Client: Which surface does this antibody Fv cover on its target, a thioredoxin-like fold domain-containing protein from Acidobacteriota?

The target sequence: MAVSVIEILGSGCPHCYETFRVVRHVVDEAKLACRLDKVESLERMADLGVVSTPAIAFDGKVVFSGRIPKSEEVRRLLGLV

The starting Fv: VH: DVQLQESGPSLVKPSQTLSLTCSVTGDSSSIQFWSWIRKFPGNRLEYMGYVSKSGSTYYNPSLKSRISITRDTSKNQYYLDLNSVTTEDTATYYCANDRLDYWGQGTLVTVSA VL: DIVLTQSPATLSVTPGNSVSLSCRASQSVGKNLHWYQQKSHESPRLLIKAASTLMSGIPSRFSGSGSGTDFTLSINSVETEDFGMYFCQQSFSSPLTFGGGTKLEIK

Consultant: It covers a helix bearing Leu42, Met45, Ala46 and Asp47, plus loops carrying Ser11, Glu40 and Val50 through Thr53. Binder residues take H: for heavy or L: for light, numbered sequentially along each chain; target residues have no prefix. All structures and outcomes here are computational predictions, not measurements.

Client: What does H:Ser56Gly do? That CDR-H2 serine hydrogen-bonds to the backbone of Thr53.

Consultant: The candidate is predicted to bind far worse, so the parent sequence stays. No reliable pose emerges. Glycine removes the hydroxyl and adds flexibility, which this starting loop may be too lightly anchored to afford.

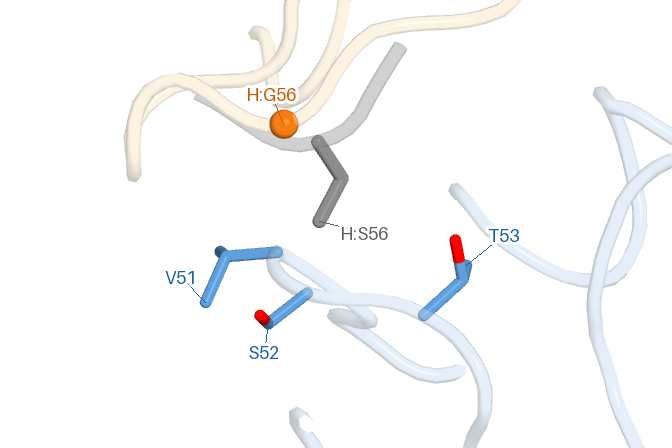
H:Ser56Gly beside Val51, Ser52 and Thr53, with the old side chain gray, the new orange and target residues blue. Here and below, any dashes link polar atoms that lie close in one sampled model; the discussion ignores those that don't recur across predictions.

Client: And H:Ser52Phe, in the same loop? The serine hydrogen-bonds to Val51's backbone.

Consultant: It ranks far higher and becomes the parent sequence. The ring lies against Val50, Val51, Ser52 and Thr53, while H:Tyr47 and H:Leu100 reach Leu42. Burying that partly hydrophobic loop probably outweighs the lost hydrogen bonding.

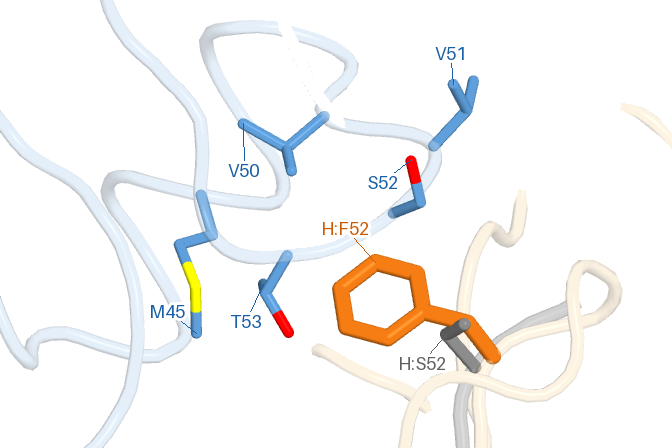
H:Ser52Phe with Met45 and Val50 through Thr53.

Client: What about H:Ser54Arg/L:Asn32Arg/L:Ser91Gly? H:Ser54 bonds to Val51's backbone, L:Asn32 grazes Ser41, and L:Ser91 grazes Glu40 and Ser41.

Consultant: This is predicted to bind better, and all three mutations carry forward. H:Arg54 rests on Val51, L:Arg32 packs against and hydrogen-bonds to Ser41, and L:Gly91 stays marginal. L:Ser93 gains a bond to Glu40 as L:Ser94 loses one. The arginines' reach may help, but no mutation can be credited alone.

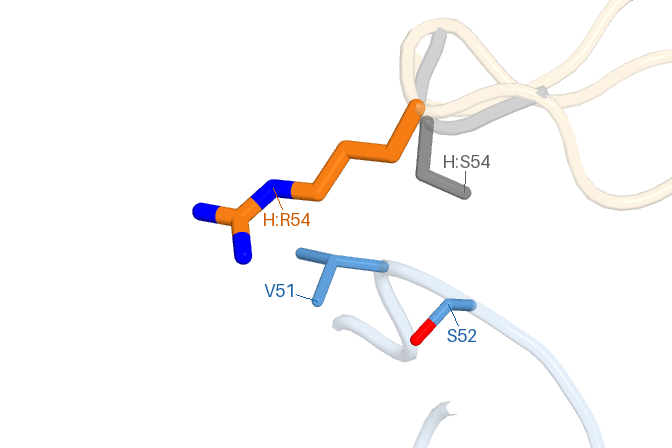
H:Ser54Arg near Val51 and Ser52.

Client: Then L:Ser93Arg, in CDR-L3, replacing that hydrogen bond partner of Glu40?

Consultant: It ranks about level and is not kept. Despite its opposite charge, arginine only brushes Glu40. The serine's bond seems dispensable.

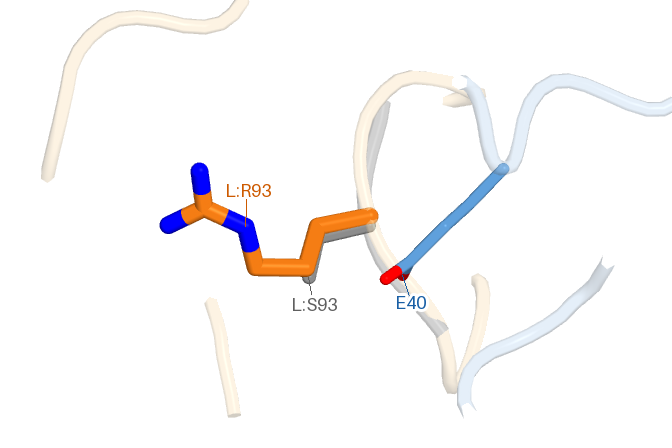
L:Ser93Arg beside Glu40.

Client: How does L:Ser93Pro fare, replacing the same Glu40-bonded serine?

Consultant: Predicted binding is worse. Proline scarcely meets Glu40; L:Phe92 and L:Ser94 pick up contacts there, but L:Arg32 stops packing against Ser41. Since arginine is tolerated, the likelier cost is proline's constraint on the backbone.

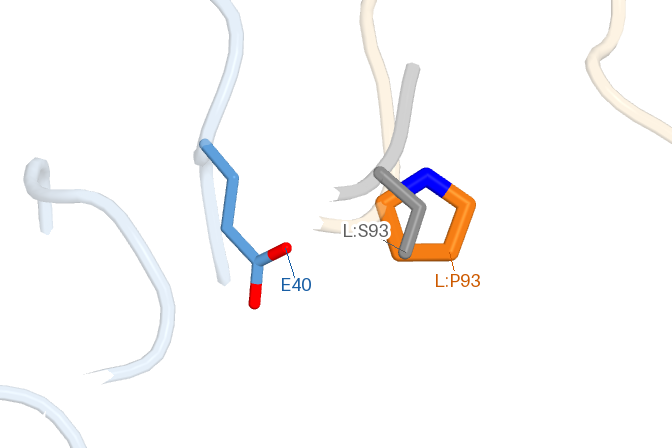
L:Ser93Pro beside Glu40.

Client: Consider H:Phe52Arg/H:Arg99Val/L:Phe92Gly/L:Ser94Phe. H:Phe52 covers the Val50 loop, H:Arg99 salt-bridges Asp47, L:Phe92 skims Glu40 and Ser41, and L:Ser94 contacts Ser11 and Glu40.

Consultant: The candidate ranks far lower, with no dependable placement on the target. Losing both the aromatic cover and the salt bridge is a plausible cause, though the effects cannot be separated.

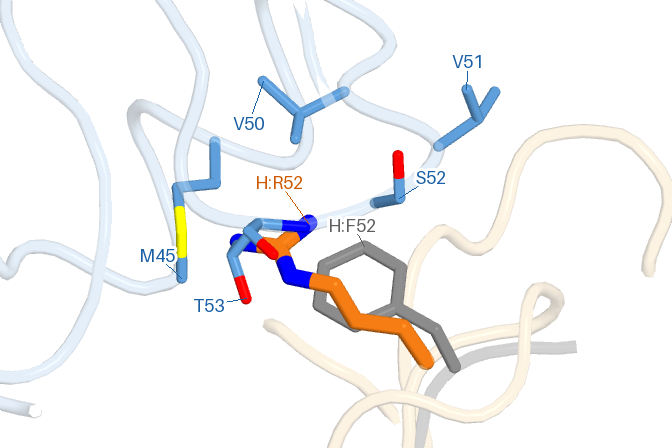
H:Phe52Arg overlaid on the parent pose, with Met45 and Val50 through Thr53.

Client: And H:Arg54His/H:Leu100Glu/L:Lys49Arg/L:Gly91Tyr? H:Arg54 touches Val51, H:Leu100 touches Leu42, framework L:Lys49 salt-bridges Glu43, and L:Gly91 lies just by Glu40 and Ser41.

Consultant: It is predicted to bind far worse, and its pose is uncertain. Glutamate might sit poorly against hydrophobic Leu42 on an acidic helix, or tyrosine might crowd the space glycine leaves.

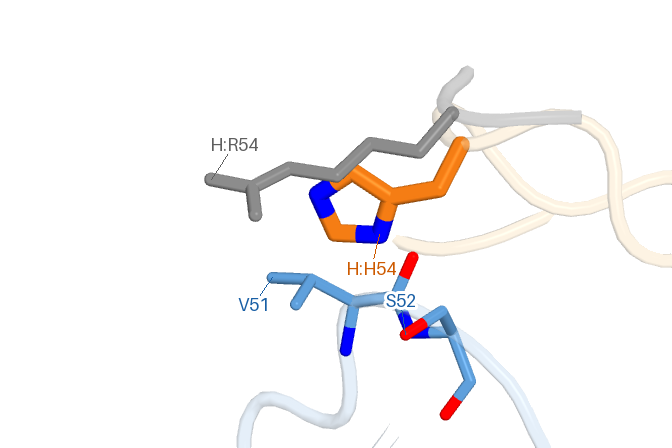
H:Arg54His overlaid on the parent pose, near Val51 and Ser52.

Client: What happens with H:Phe33Gln/L:Lys49Ser/L:Gly91Asn? The CDR-H1 phenylalanine lies on Leu42 and Met45, the lysine pairs with Glu43, and the glycine hardly reaches Glu40 and Ser41.

Consultant: This ranks far below the parent sequence, without a trustworthy complex. A polar amide replaces a hydrophobic contact and a charge partner disappears; either could hurt, as could enlarging the glycine.

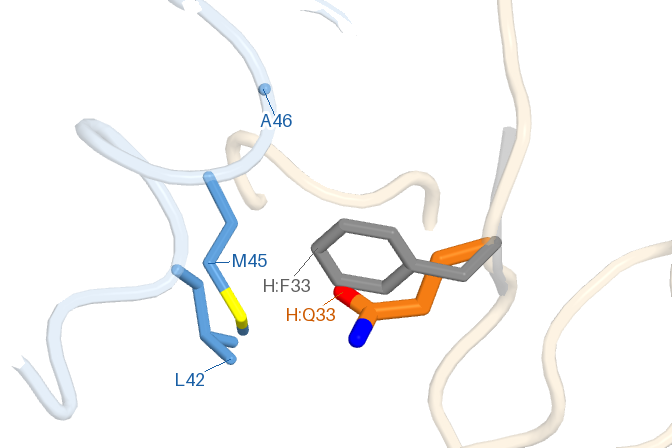
H:Phe33Gln overlaid on the parent pose, with Leu42, Met45 and Ala46.

Client: What of L:Lys31Ser? That CDR-L1 lysine has no lasting contact with the target.

Consultant: Predicted binding is essentially unchanged, so the parent sequence stands. Serine makes no stable contact either, suggesting that this position lies outside the interface.

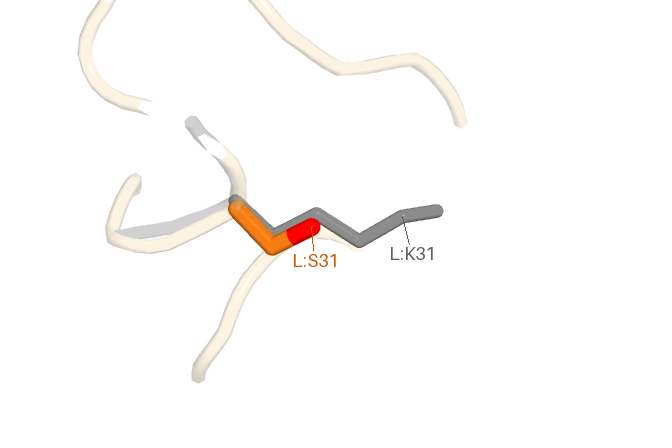
L:Lys31Ser, with no target residue close enough to draw.

Client: Take H:Ser35Leu/H:Asp98Ser/L:Phe92Tyr/L:Leu96Phe. H:Ser35 grazes Leu42, H:Asp98 rests on Ala46, L:Phe92 skims Glu40 and Ser41, and L:Leu96 packs against Leu42.

Consultant: The prediction is for far worse binding. H:Leu35 and L:Phe96 both press on Leu42, the latter also on Glu40, while L:Tyr92 remains peripheral. H:Ser98 hardly reaches Ala46, and H:Leu100 loses Leu42. The extra bulk may overfill the pocket around Leu42, or the aspartate may be needed to shape CDR-H3.

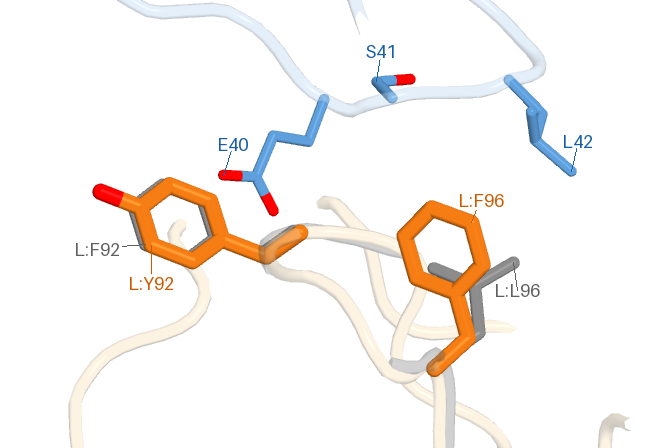
L:Leu96Phe and L:Phe92Tyr with Glu40, Ser41 and Leu42.

Client: What does H:Ser56Gly do in the current parent sequence? The serine now touches Ser52 as well as bonding to Thr53's backbone.

Consultant: Here it ranks about the same and is not adopted. Glycine gives up both contacts. Presumably the mutations gained since the start, perhaps H:Phe52 especially, now hold the loop well enough. A contact's value can depend on its neighbors.

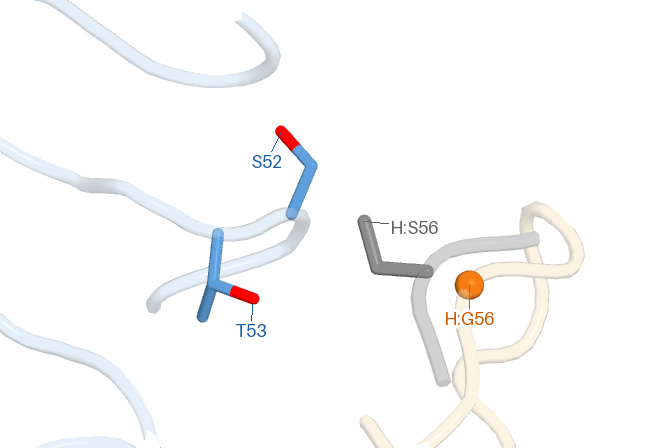
H:Ser56Gly near Ser52 and Thr53.

Client: How about H:Arg99Lys/L:Ser93Phe/L:Leu96Ser? The arginine touches Ala46 and salt-bridges Asp47, the serine bonds to Glu40, and the leucine meets Leu42.

Consultant: That candidate ranks lower. Lysine keeps the salt bridge, but L:Phe93 only skims Glu40, L:Ser96 only skims Leu42, and H:Leu100 loses Leu42. Thinner hydrophobic cover there is a reasonable suspect, despite a new backbone hydrogen bond from L:Gly91 to Leu42.

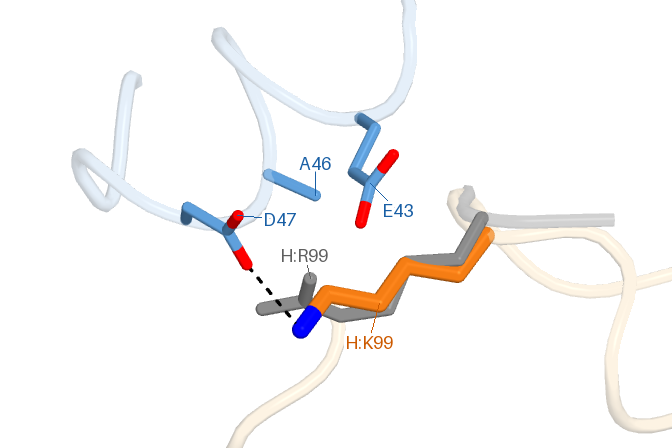
H:Arg99Lys with Glu43, Ala46 and Asp47.

Client: And L:Arg32Asp/L:Ser93Tyr/L:Ser94Tyr/L:Leu96Met? In order, the old residues bond to Ser41, bond to Glu40, contact Ser11 and Glu40, and pack against Leu42.

Consultant: Binding is predicted to be far worse, and no convincing pose forms. Aspartate may be repelled by the acidic surface nearby, and adjacent tyrosines may crowd CDR-L3, but neither explanation is isolated.

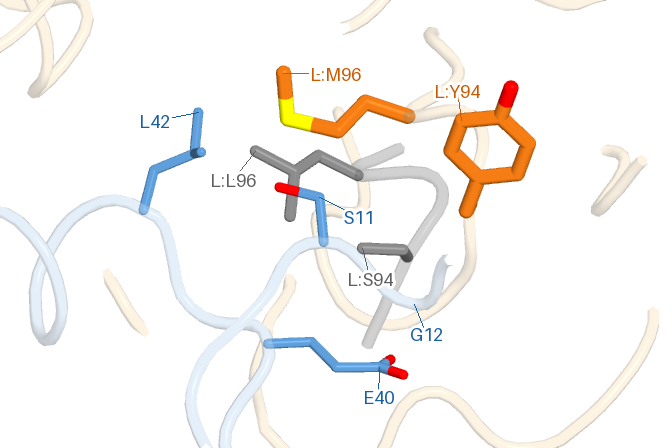
L:Ser94Tyr and L:Leu96Met overlaid on the parent pose, with Ser11, Gly12, Glu40 and Leu42.

Client: What about H:Phe33Leu/H:Ser56Gly/L:Ser93Arg/L:Ser94Met? H:Phe33 covers Leu42 and Met45, H:Ser56 contacts Ser52 and Thr53, L:Ser93 bonds to Glu40, and L:Ser94 touches Ser11 and Glu40, bonding to the latter through its backbone.

Consultant: It ranks higher, and the whole set enters the parent sequence. H:Leu33 keeps Leu42 but releases Met45. L:Met94 retains Ser11 and the backbone bond while reaching Leu42, which H:Leu100 leaves. H:Gly56 and L:Arg93 make little or no contact and are each neutral alone, so a better fit around Leu42 from the other two is plausible, though unproven.

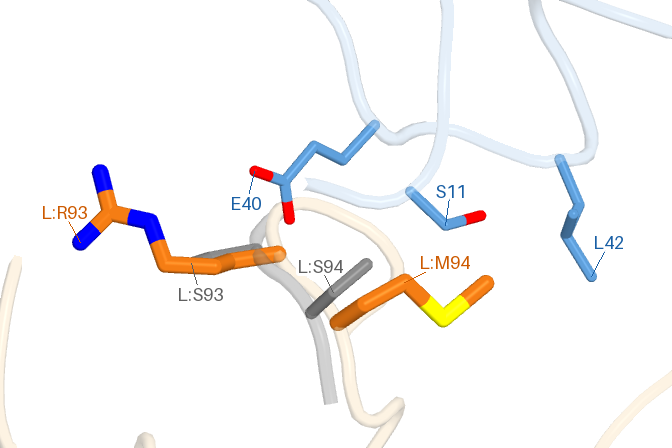
L:Ser94Met and L:Ser93Arg with Ser11, Glu40 and Leu42.

Client: Does H:Tyr58Phe matter? The tyrosine lies against Ser11.

Consultant: The ranking hardly moves, and tyrosine stays. Phenylalanine also lies against Ser11, so the hydroxyl appears unnecessary. L:Met94 loses its Leu42 contact without evident cost, which cautions against crediting that contact too much.

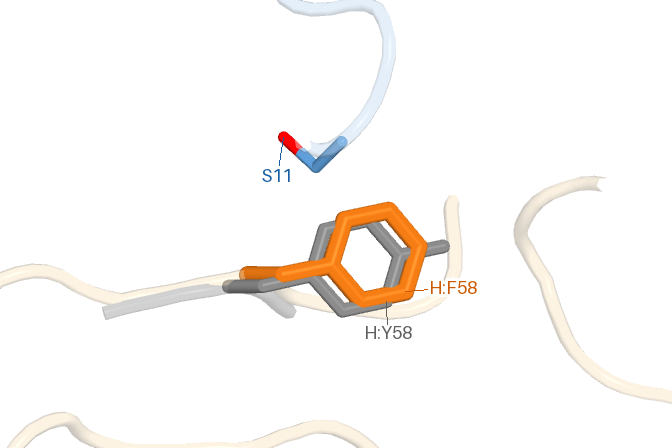
H:Tyr58Phe beside Ser11.

Client: And H:Gln32Asn? The glutamine touches Val51.

Consultant: It is predicted to bind about equally well and is not retained. The shorter amide still reaches Val51, so the extra length seems unimportant.

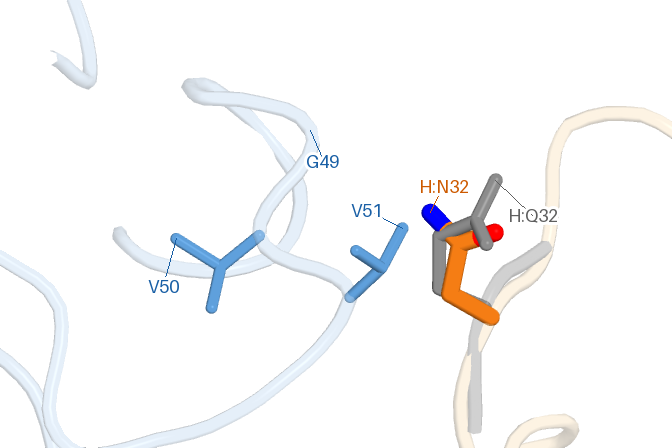
H:Gln32Asn with Gly49, Val50 and Val51.

Client: What comes of H:Leu33Phe/H:Arg99Tyr/L:Met94Ser? H:Leu33 packs against Leu42, H:Arg99 touches Ala46 and pairs with Asp47, and L:Met94 contacts Ser11, Glu40 and Leu42.

Consultant: This ranks far lower. H:Phe33 meets Leu42 and Ala46, while L:Ser94 only brushes Ser11 and Glu40. H:Tyr99 hydrogen-bonds to Asp47 but cannot form a salt bridge. L:Arg32 shifts to pair with Glu43 and Asp47, and L:Lys49 loses Glu43. The missing charge and the two reversions may each contribute; the new contacts evidently do not compensate.

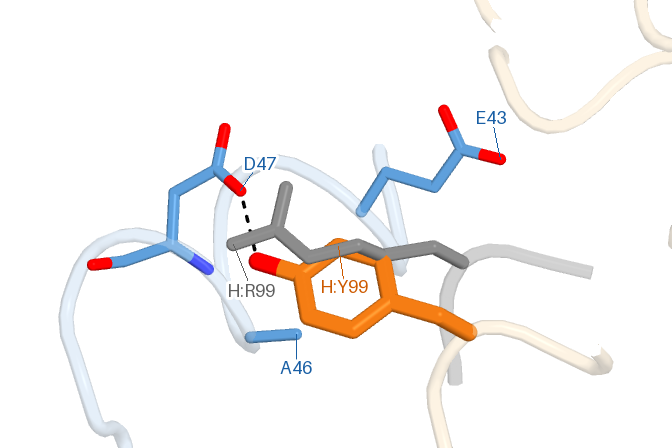
H:Arg99Tyr with Glu43, Ala46 and Asp47.

Client: What does L:Phe92Gly do? The ring only skims Glu40 and Ser41.

Consultant: There is no appreciable change in predicted binding, so the parent sequence remains. Glycine just grazes Glu40, and the ring apparently contributes little.

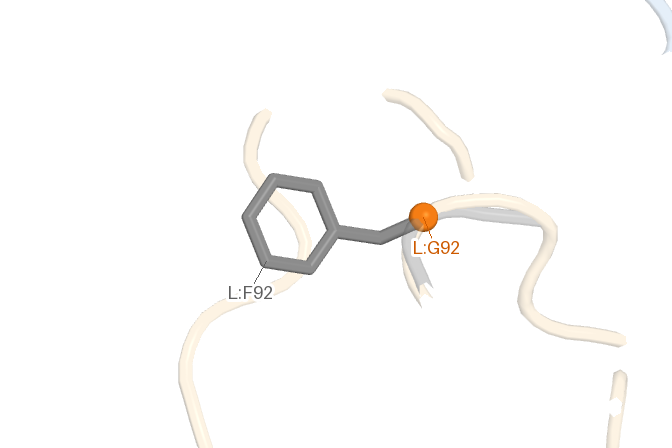
L:Phe92Gly, with no target residue close enough to draw.

Client: Which design comes out best overall?

Consultant: The one carrying H:Phe33Leu/H:Ser52Phe/H:Ser54Arg/H:Ser56Gly and L:Asn32Arg/L:Ser91Gly/L:Ser93Arg/L:Ser94Met. It is predicted to bind far better than the starting Fv, with a confidently modelled interface.

Its sequence: VH: DVQLQESGPSLVKPSQTLSLTCSVTGDSSSIQLWSWIRKFPGNRLEYMGYVFKRGGTYYNPSLKSRISITRDTSKNQYYLDLNSVTTEDTATYYCANDRLDYWGQGTLVTVSA VL: DIVLTQSPATLSVTPGNSVSLSCRASQSVGKRLHWYQQKSHESPRLLIKAASTLMSGIPSRFSGSGSGTDFTLSINSVETEDFGMYFCQQGFRMPLTFGGGTKLEIK

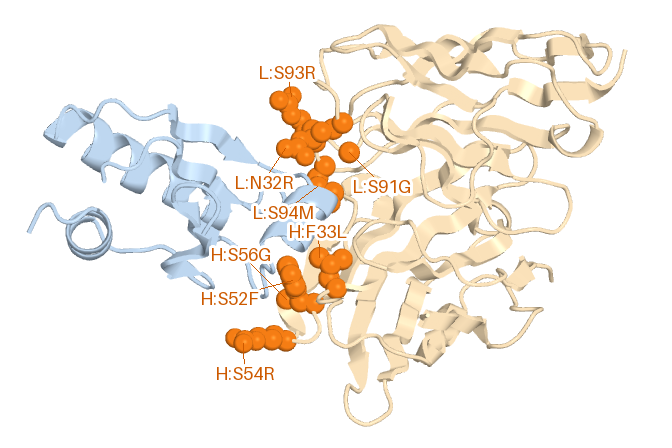
The final complex, with the target pale blue, the binder pale orange and side chains that differ from the start as orange spheres.

Client: So what does this target want from a binder?

Consultant: Most clearly, the predictions favor an aromatic ring over Val50 through Thr53: H:Ser52Phe is the only mutation that raises the ranking alone. They also favor a hydrophobic pocket around Leu42, lined by H:Leu33, H:Tyr47, H:Tyr50, L:Met94 and L:Leu96, with H:Tyr50 bonding to Ser11 and a ring at H:58 beside it. Long basic residues suit the polar rim: H:Arg99 at Asp47, L:Lys49 at Glu43 and L:Arg32 at Ser41.

Substitutions are tolerated at H:32, L:31 and L:92, and at H:56 once the interface is otherwise improved. L:93 accepts arginine, but proline is disfavored. The predictions also argue against stripping the rim's positive charges, adding acids near it, or making the Leu42 pocket polar or overfull, although those warnings rest on combined mutations.